The binder covers a patch of loops and one short helical stretch on a bacterial GH16 domain-containing protein. This surface is rich in proline and glycine, so it offers mostly small nonpolar rings and exposed backbone, with a tryptophan and a phenylalanine alongside. All structures and outcomes here come from a computational model, and binding has not been measured.

Target sequence: MRRTLFASLVLAVAGCSSSSTEAPARTLVWSDEFNGPAGQIADASSWSFDVGEDWGNAQLEYTTDRASNASLDGSGNLVITARRESFRGRQFTSARLITKGKRAFQYGRIEGRMKLPRGRGMWPAFWMLGADFPVTPWPAAGEIDIMEYRGQEPSTVVGSLHGPGYSGGAARSRSKTLTAARLDNSFHVYAVEWTPEKIEHFIDGELYFTTTKADLPGPWVFDKPFFLLLNLAVGGNFVGAPDDITTFPQQLTVDWVRVYEATP

Starting design, a 76-residue helical minibinder: SMYDFLLSIIREMINMTKEENEKAYKAMLKLLTYLAYYIAKHNKKTVLGLTAEEINELWIELYRVKKEFEKKEAEK

Folding the sequences together gives this model.
Amino acid sequence: MRRTLFASLVLAVAGCSSSSTEAPARTLVWSDEFNGPAGQIADASSWSFDVGEDWGNAQLEYTTDRASNASLDGSGNLVITARRESFRGRQFTSARLITKGKRAFQYGRIEGRMKLPRGRGMWPAFWMLGADFPVTPWPAAGEIDIMEYRGQEPSTVVGSLHGPGYSGGAARSRSKTLTAARLDNSFHVYAVEWTPEKIEHFIDGELYFTTTKADLPGPWVFDKPFFLLLNLAVGGNFVGAPDDITTFPQQLTVDWVRVYEATP
Amino acid sequence: SMYDFLLSIIREMINMTKEENEKAYKAMLKLLTYLAYYIAKHNKKTVLGLTAEEINELWIELYRVKKEFEKKEAEK
């Protein structure tokens, strides 16, 4: 029913308090809903595969461009699968998908709905890098980590920002631990709200981490376009190696990624 | 040490002209970024005798001196 959209209800806005208009529907800028047949790779107009092994964090996986490491499941999801298998000198394979050179965004609300893998050594990530990388190298390019997670801490999400003076182990970072839910057995929504003055991190619509320019011991580098990354790493400095309890394959299952205009 | 050398250059920036300070800031930021990127990219412990932690400390001082310089310029 469009009764609030009728001229009488919409026009009543002329005499009303502005408080009732605080959150209009957000304008969608871009999304990938990952619709398509099972086995299809991610839409090449938006996504590229980062193939290789030198990702800089002592990660154990080789990231491939094979459908067995990243493909649609036919149910509206992208599935990134970490596998135990010998491949080009590594014991694990996975995938890393990027929108570099295809989709870049500056400011807005960036959200992803996903279900995370289980077990020690699983390191899924939903994140962003400055679109001028690598011409501007990291960390001056800037990094926005919308979601990182350690498989051994299945109720905890980490949000982070990296730039000069606050990078790597000194990153601007915050954890949120859910008291009654796990991230490895159901879908959750991970988001940032990004404006010229601040970045806010959310899980399931709950704000848990706010960063302003004054919070940083170095320059604000989040005033230019950034591209999206999705990957599932195995091991590395953040999570440590998988143990004997961790089973394979493990999956990062992504229902959708959506980018909206920022609210004022 | 390389750390002490770079630190001394950073601290001298407070005494520069506005044009010199801006050029020095950009150059030092670029240098430290390439060094940190090399450490991260190649999973190294150091570059030119600097650890990632020391590079972060130099960035923090660089930014502090930059802000102090801007404050002095605004008071003129």

At the start, the binder's helix 2 lies against target Phe133, Pro137, Trp138 and Ala140 and also reaches Pro164. Helix 3 covers the target loops around Gly165 and Pro217. Each variant is made from the baseline, meaning the best design so far, and is compared with it.

## Variant 1

With L29Q/T33N, predicted affinity is higher. In helix 2, Thr33 rests against target Pro137 and Ala140, whereas Asn33 hydrogen-bonds to the backbone of both and also touches Pro139. Binder Gln29 gives up the leucine's contact with target Pro164. An amide suits exposed backbone, making Asn33 the likelier source of the gain, though the replacements are not tested separately. Both enter the baseline.

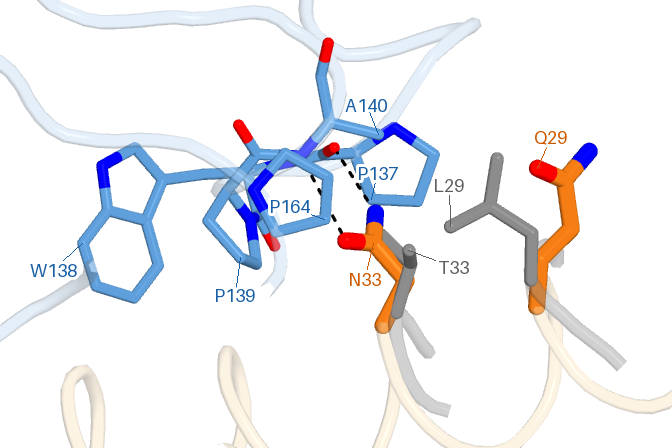
T33N and L29Q near target Pro137, Ala140 and Pro164, with old side chains in gray, new ones in orange and target residues in blue. Here and below, any dashes link polar atoms that lie close in one sampled model; the discussion ignores those that don't recur across predictions.

## Variant 2

Computed binding goes down sharply with Y37P/N43K. In the baseline, binder Tyr37 lies against target Phe133 and Trp138, and Asn43, in the loop after helix 2, hydrogen-bonds to target Asn237. The variant cannot be placed reliably on the target. Proline removes the aromatic ring and may distort the helix, although the lysine could also contribute.

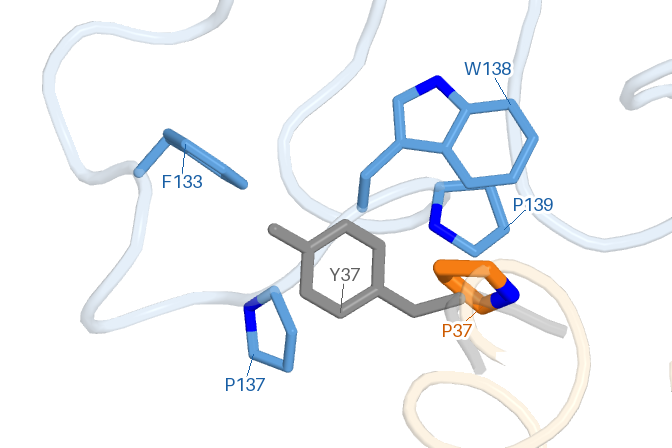
Y37P laid onto the baseline's pose, beside target Phe133, Pro137 and Trp138.

## Variant 3

A40R/K41S/N56L is far inferior by the score. Before the change, binder Ala40 touches target Trp138, binder Lys41 bonds to the backbone of target Asp54, and Asn56 in helix 3 bonds along the target backbone from Gly165 to Ser167. Afterward, no dependable binding mode emerges. Leucine cannot form side-chain hydrogen bonds and arginine may crowd the tryptophan, but the loss cannot be assigned to one replacement.

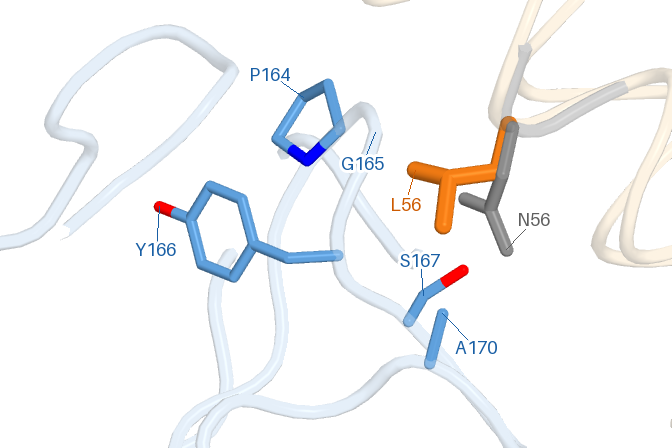
N56L superimposed on the baseline's pose, near target Gly165, Tyr166 and Ser167.

## Variant 4

For N33A/E73Q, predicted affinity is much lower. Binder Ala33 still touches target Pro137, but the hydrogen bonds are gone, as is its packing against Pro139 and Ala140. Helix 3 also loses some contact. Binder position 73 has no lasting partner on the target either way, which points to the missing amide at 33 as the probable cause.

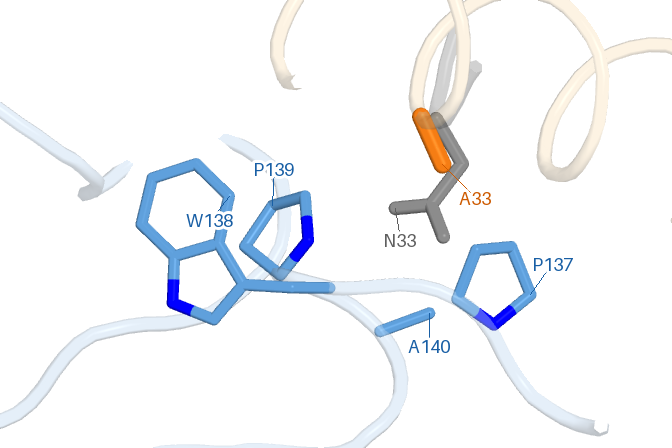
N33A beside the target stretch from Pro137 to Ala140.

## Variant 5

N33S/I60R/Y63F leaves computed binding about level. Binder Ser33 retains only the contact with target Pro137. In helix 3, Arg60 keeps the isoleucine's packing against target Gly165 and Pro217 and adds a hydrogen bond to the Gly165 backbone, while Phe63 covers target Pro217 to Pro219 as tyrosine does. A gain in helix 3 may offset a loss at 33, or serine may simply be tolerated. The baseline stays as it is.

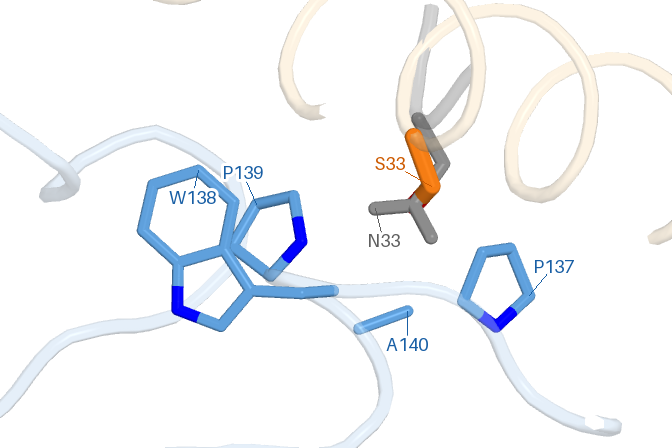
N33S with target Pro137, Trp138, Pro139 and Ala140.

## Variant 6

The pair N21H/W59F is superior by the score. In helix 3, Trp59 touches target Pro164, Gly165 and Pro219, and Phe59 trades the last of these for Pro139. Binder position 21 makes no stable target contact before or after, so the likely explanation is that the smaller ring fits better among the prolines. Both replacements are carried forward.

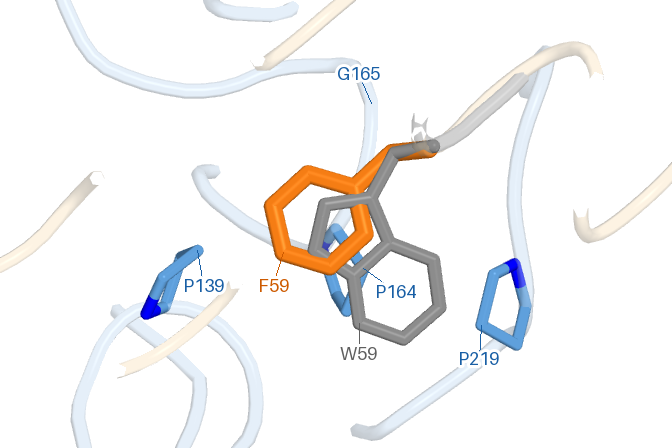
W59F among target Pro139, Pro164, Gly165 and Pro219.

## Variant 7

Predicted affinity is far lower with N33A/F59Y. Binder Ala33 loses the hydrogen bond to the backbone of target Ala140 and touches only Pro137. Binder Tyr59 meets the same target residues as the phenylalanine. The contacts again implicate position 33, though a cost from the added hydroxyl cannot be excluded.

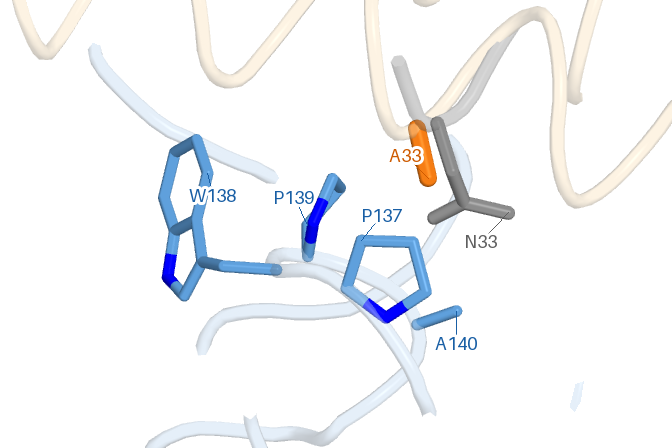
N33A facing target Pro137 through Ala140.

## Variant 8

With A36L/K41R, computed binding goes down. Both helix 2 positions keep their partners: Leu36 touches target Pro139, and Arg41 bonds to the backbone of target Asp54. However, binder Asn33 and Phe59 both lose their packing against Pro139, despite some new contacts nearby. The bulkier leucine may be holding its neighbours away from that ring.

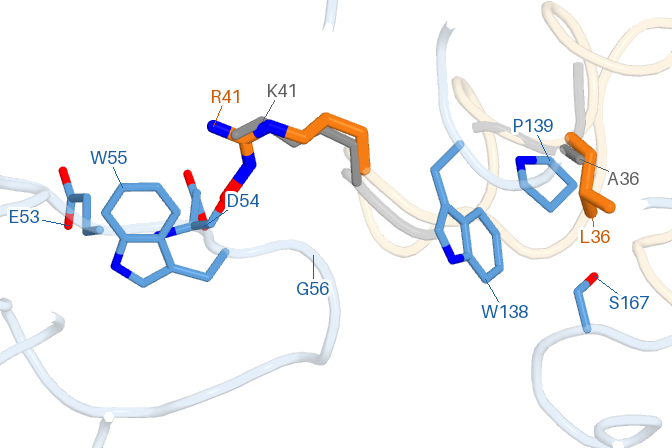
K41R and A36L with target Asp54, Trp138 and Pro139.

## Variant 9

Q29M/N43D is roughly equal to the baseline by the score. Binder Met29 settles against target Pro164, which the glutamine only grazes. In the binder's loop, Asp43 preserves the asparagine's contact with target Ala58 and its hydrogen bond to target Asn237, consistent with their similar shapes. Neither replacement is kept.

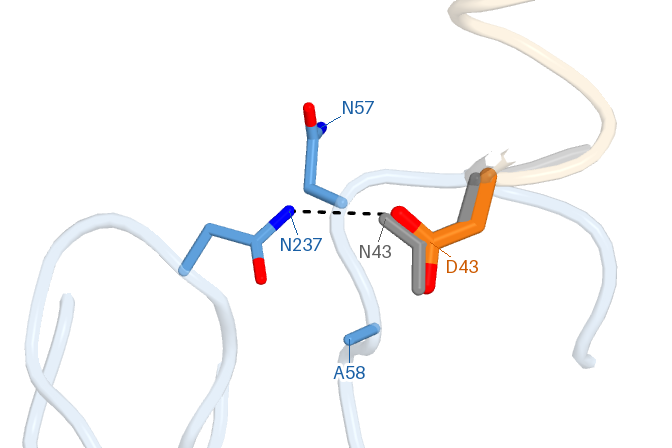
N43D near target Asn57, Ala58 and Asn237.

## Variant 10

Computed binding goes down steeply for N33Y/N43W/Y63R. The model finds no trustworthy arrangement for this complex. Large rings replace the binder's small amides beside target Ala140 and Asn237, and a flexible, charged side chain replaces the ring lying over target Pro217 to Pro219. Crowding and lost packing are both plausible causes.

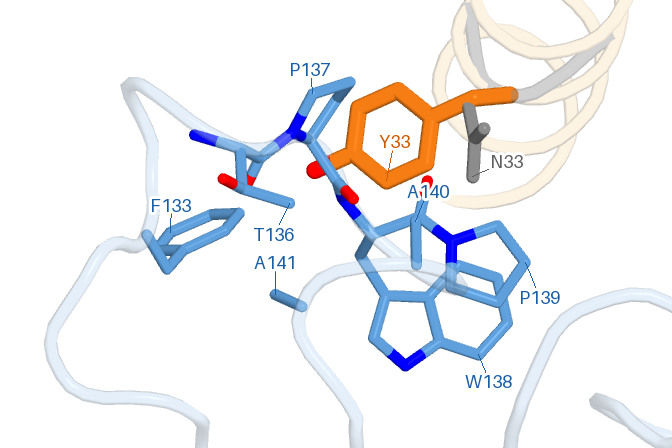
N33Y overlaid on the baseline's pose, near target Phe133 and Pro137 to Ala140.

## Variant 11

N33L/Y63Q gives a much lower predicted affinity. The binder's placement is uncertain, so only the old contacts offer clues. Leucine is close to asparagine in size, but at binder position 33 it cannot supply the hydrogen bond to target Ala140. Glutamine lacks the flat face that binder Tyr63 presents to target Pro217, Gly218 and Pro219.

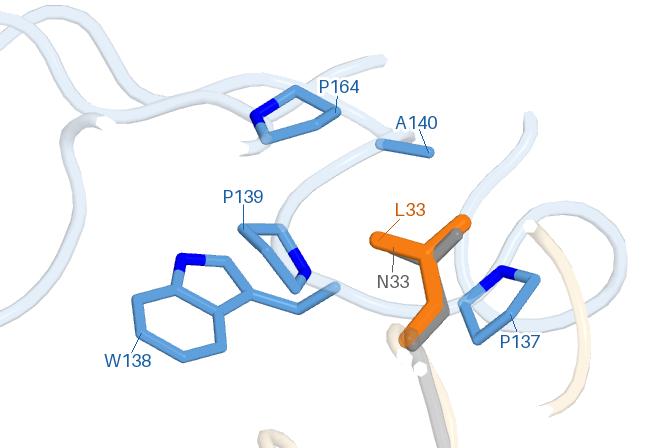
N33L laid onto the baseline's pose, with target Pro137, Ala140 and Pro164.

## Variant 12

By the score, K41R/N56Y/I60T is greatly inferior. No reliable complex is obtained. In the baseline, binder Asn56 bonds to both the backbone and side chain of target Ser167, and binder Ile60 spans target Gly165 and Pro217. Tyrosine may be too large for the first site and threonine too small for the second. Binder Arg41, also present in variant 8, may share the cost.

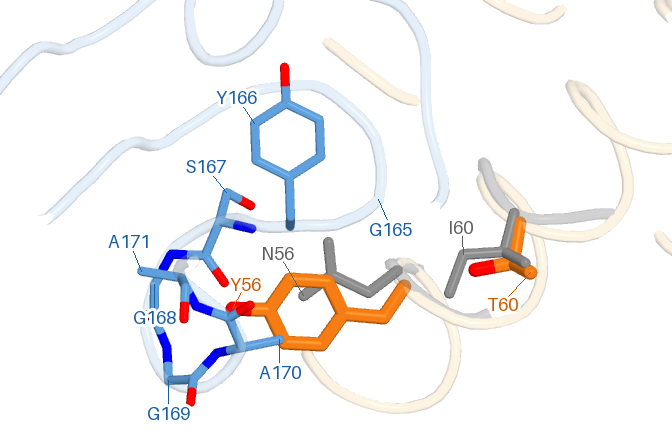
N56Y and I60T superimposed on the baseline's pose, along target Gly165 to Ala171.

## Variant 13

Computed binding goes up with F5L/R11E/Q29F. Binder Gln29 only brushes target Pro164 and Pro219, whereas Phe29 packs against Ala140 and Pro164, bridging separate stretches of the target. Binder Asn33 regains its bond to the Pro137 backbone while losing some packing, and binder Lys41 loses its bond to target Asp54. Positions 5 and 11 in helix 1 make no steady contact with the target, so the new ring is the most direct explanation, though it is not isolated. All three replacements join the baseline.

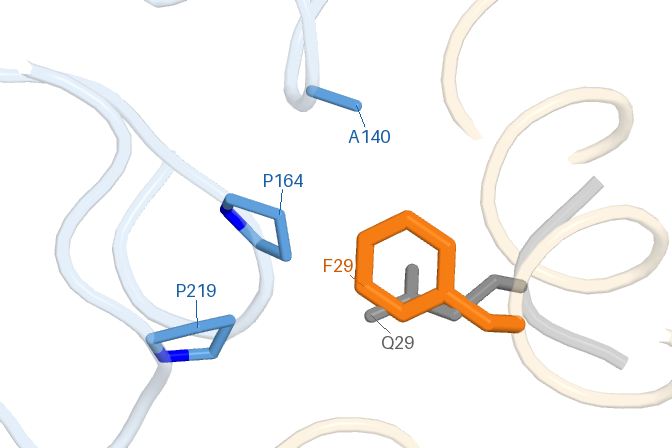
Q29F with target Ala140, Pro164 and Pro219.

## Variant 14

For N33A/Y37P/I60R, predicted affinity is far lower. Binder Ala33 hardly reaches the target, binder Pro37 keeps target Trp138 but loses Phe133 and Pro137, and binder Ala40 comes away from Trp138. As in variant 5, binder Arg60 bonds to the backbone of target Gly165, but this apparently cannot make up for the losses along helix 2.

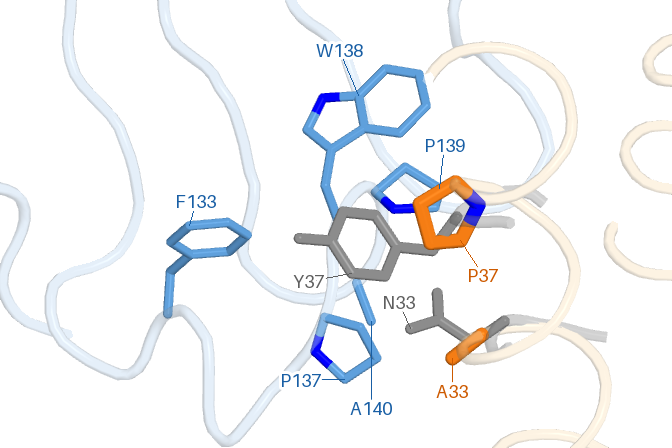
N33A and Y37P beside target Phe133 and Pro137 to Ala140.

## Variant 15

N33A/F59Y/Y63W comes out inferior by the score. Binder Ala33 forfeits the backbone bonds to target Pro137 and Ala140. In helix 3, Tyr59 keeps the phenylalanine's contacts, while Trp63 covers target Gly218 and Pro219 but misses Pro217. New contacts from binder Phe29, Tyr34 and Lys41 may explain why the drop is milder than in the earlier Ala33 variants.

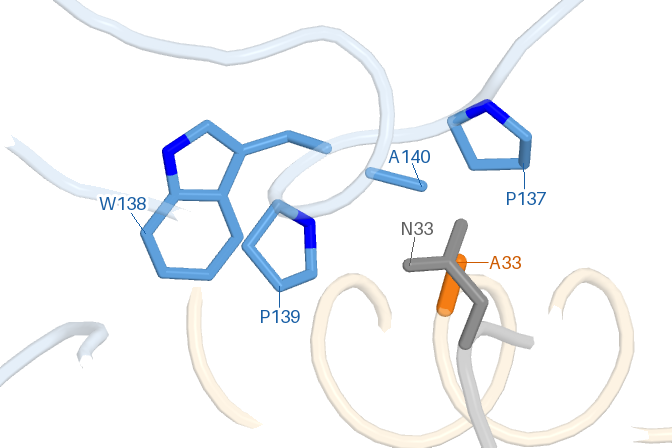
N33A next to target Pro137, Trp138, Pro139 and Ala140.

## Variant 16

With N33D/Y37F, predicted affinity is lower. Binder Asp33 keeps the bond to the backbone of target Ala140 but not the one to Pro137. This fits the chemistry, since a proline backbone can only accept a hydrogen bond and a charged aspartate has none to donate. Binder Phe37 retains the tyrosine's packing and gains a backbone-to-backbone bond with target Trp138, so the aspartate is the likelier cause.

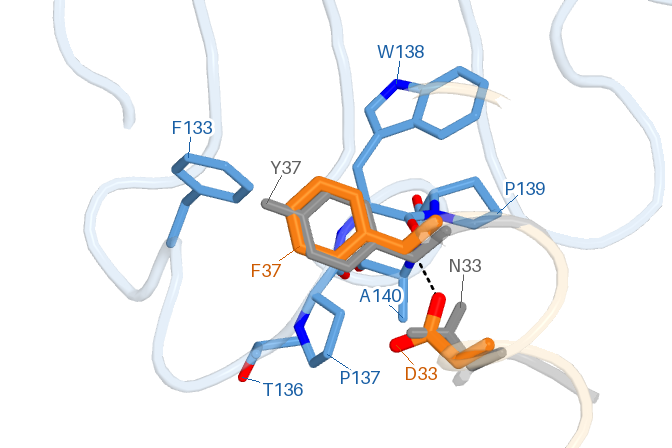
N33D and Y37F near target Phe133, Pro137, Trp138 and Ala140.

## Variant 17

N33L/N43Y sends computed binding a long way down. The model cannot settle on a bound position. Leucine removes the binder amide that bonds to target Pro137 and Ala140. Binder Asn43 by now only skims target Asn57, Ala58 and Asn237, so there is little contact to lose there, although a tyrosine might not fit.

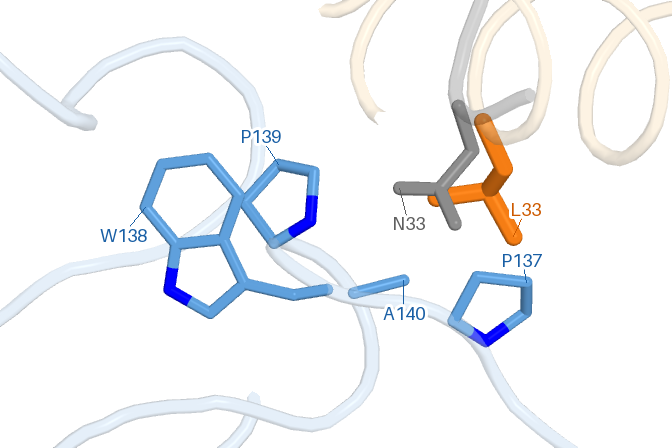
N33L overlaid on the baseline's pose, beside target Pro137 to Ala140.

## Variant 18

Predicted affinity is lower for A36Q/N56E. Binder Gln36 still touches target Pro139 and adds a hydrogen bond to Ser167. Binder Glu56 keeps the asparagine's bonds to target Ser167 and adds one to the Gly165 backbone. These contacts do not explain the decline. Burying larger polar groups, one of them charged, may cost more than the new bonds return.

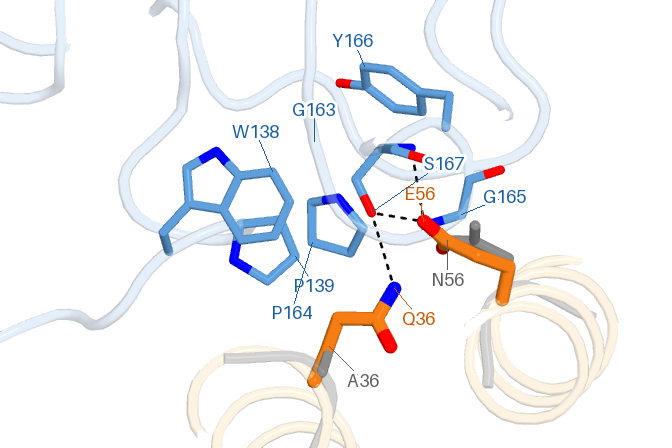
N56E and A36Q with target Pro139, Gly165 and Ser167.

## The final design and what the target favors

Variant 13 is the best design overall and is far superior to the start by the score. It carries F5L/R11E/N21H/L29F/T33N/W59F, and its interface is predicted with confidence.

Final sequence: SMYDLLLSIIEEMINMTKEEHEKAYKAMFKLLNYLAYYIAKHNKKTVLGLTAEEINELFIELYRVKKEFEKKEAEK

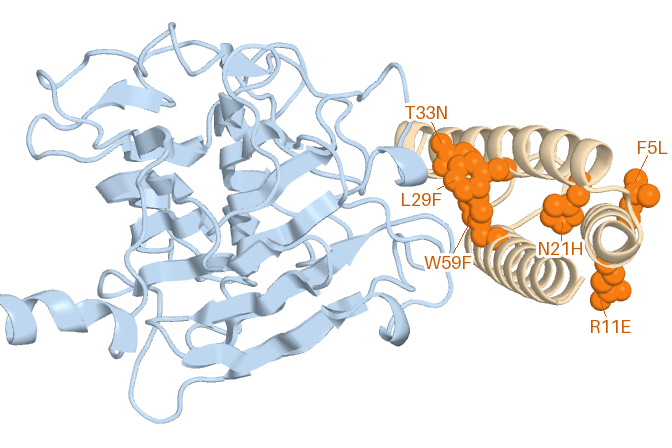
The whole final complex, with the target in pale blue, the binder in pale orange and side chains that differ from the start as orange spheres.

On helix 2, the predictions favor asparagine at 33, where it can both donate and accept hydrogen bonds at the backbone of target Pro137 and Ala140. They favor aromatic rings on either side of it, with Phe29 against target Ala140 and Pro164, and Tyr37 against target Phe133, Pro137 and Trp138. Small alanines at binder positions 36 and 40 appear to suit the close approach to target Pro139 and Trp138.

On helix 3, the favored residues are a short, neutral Asn56 to bond with target Ser167, a compact aromatic Phe59 over target Pro164 and Gly165, an Ile60 that reaches target Gly165 and Pro217, and a flat Tyr63 over target Pro217 to Pro219. Arginine at 60 and phenylalanine at 63 seem tolerated in the one combination that includes both.

The predictions disfavor variants with alanine, leucine, tyrosine or aspartate at binder position 33, proline at 37, larger side chains at 36 or 40, large rings at 43, or any of the replacements tried at 56, although each was tested alongside other changes. Overall, they favor small amides facing the target's exposed backbone and nonpolar rings lying on its prolines and glycines.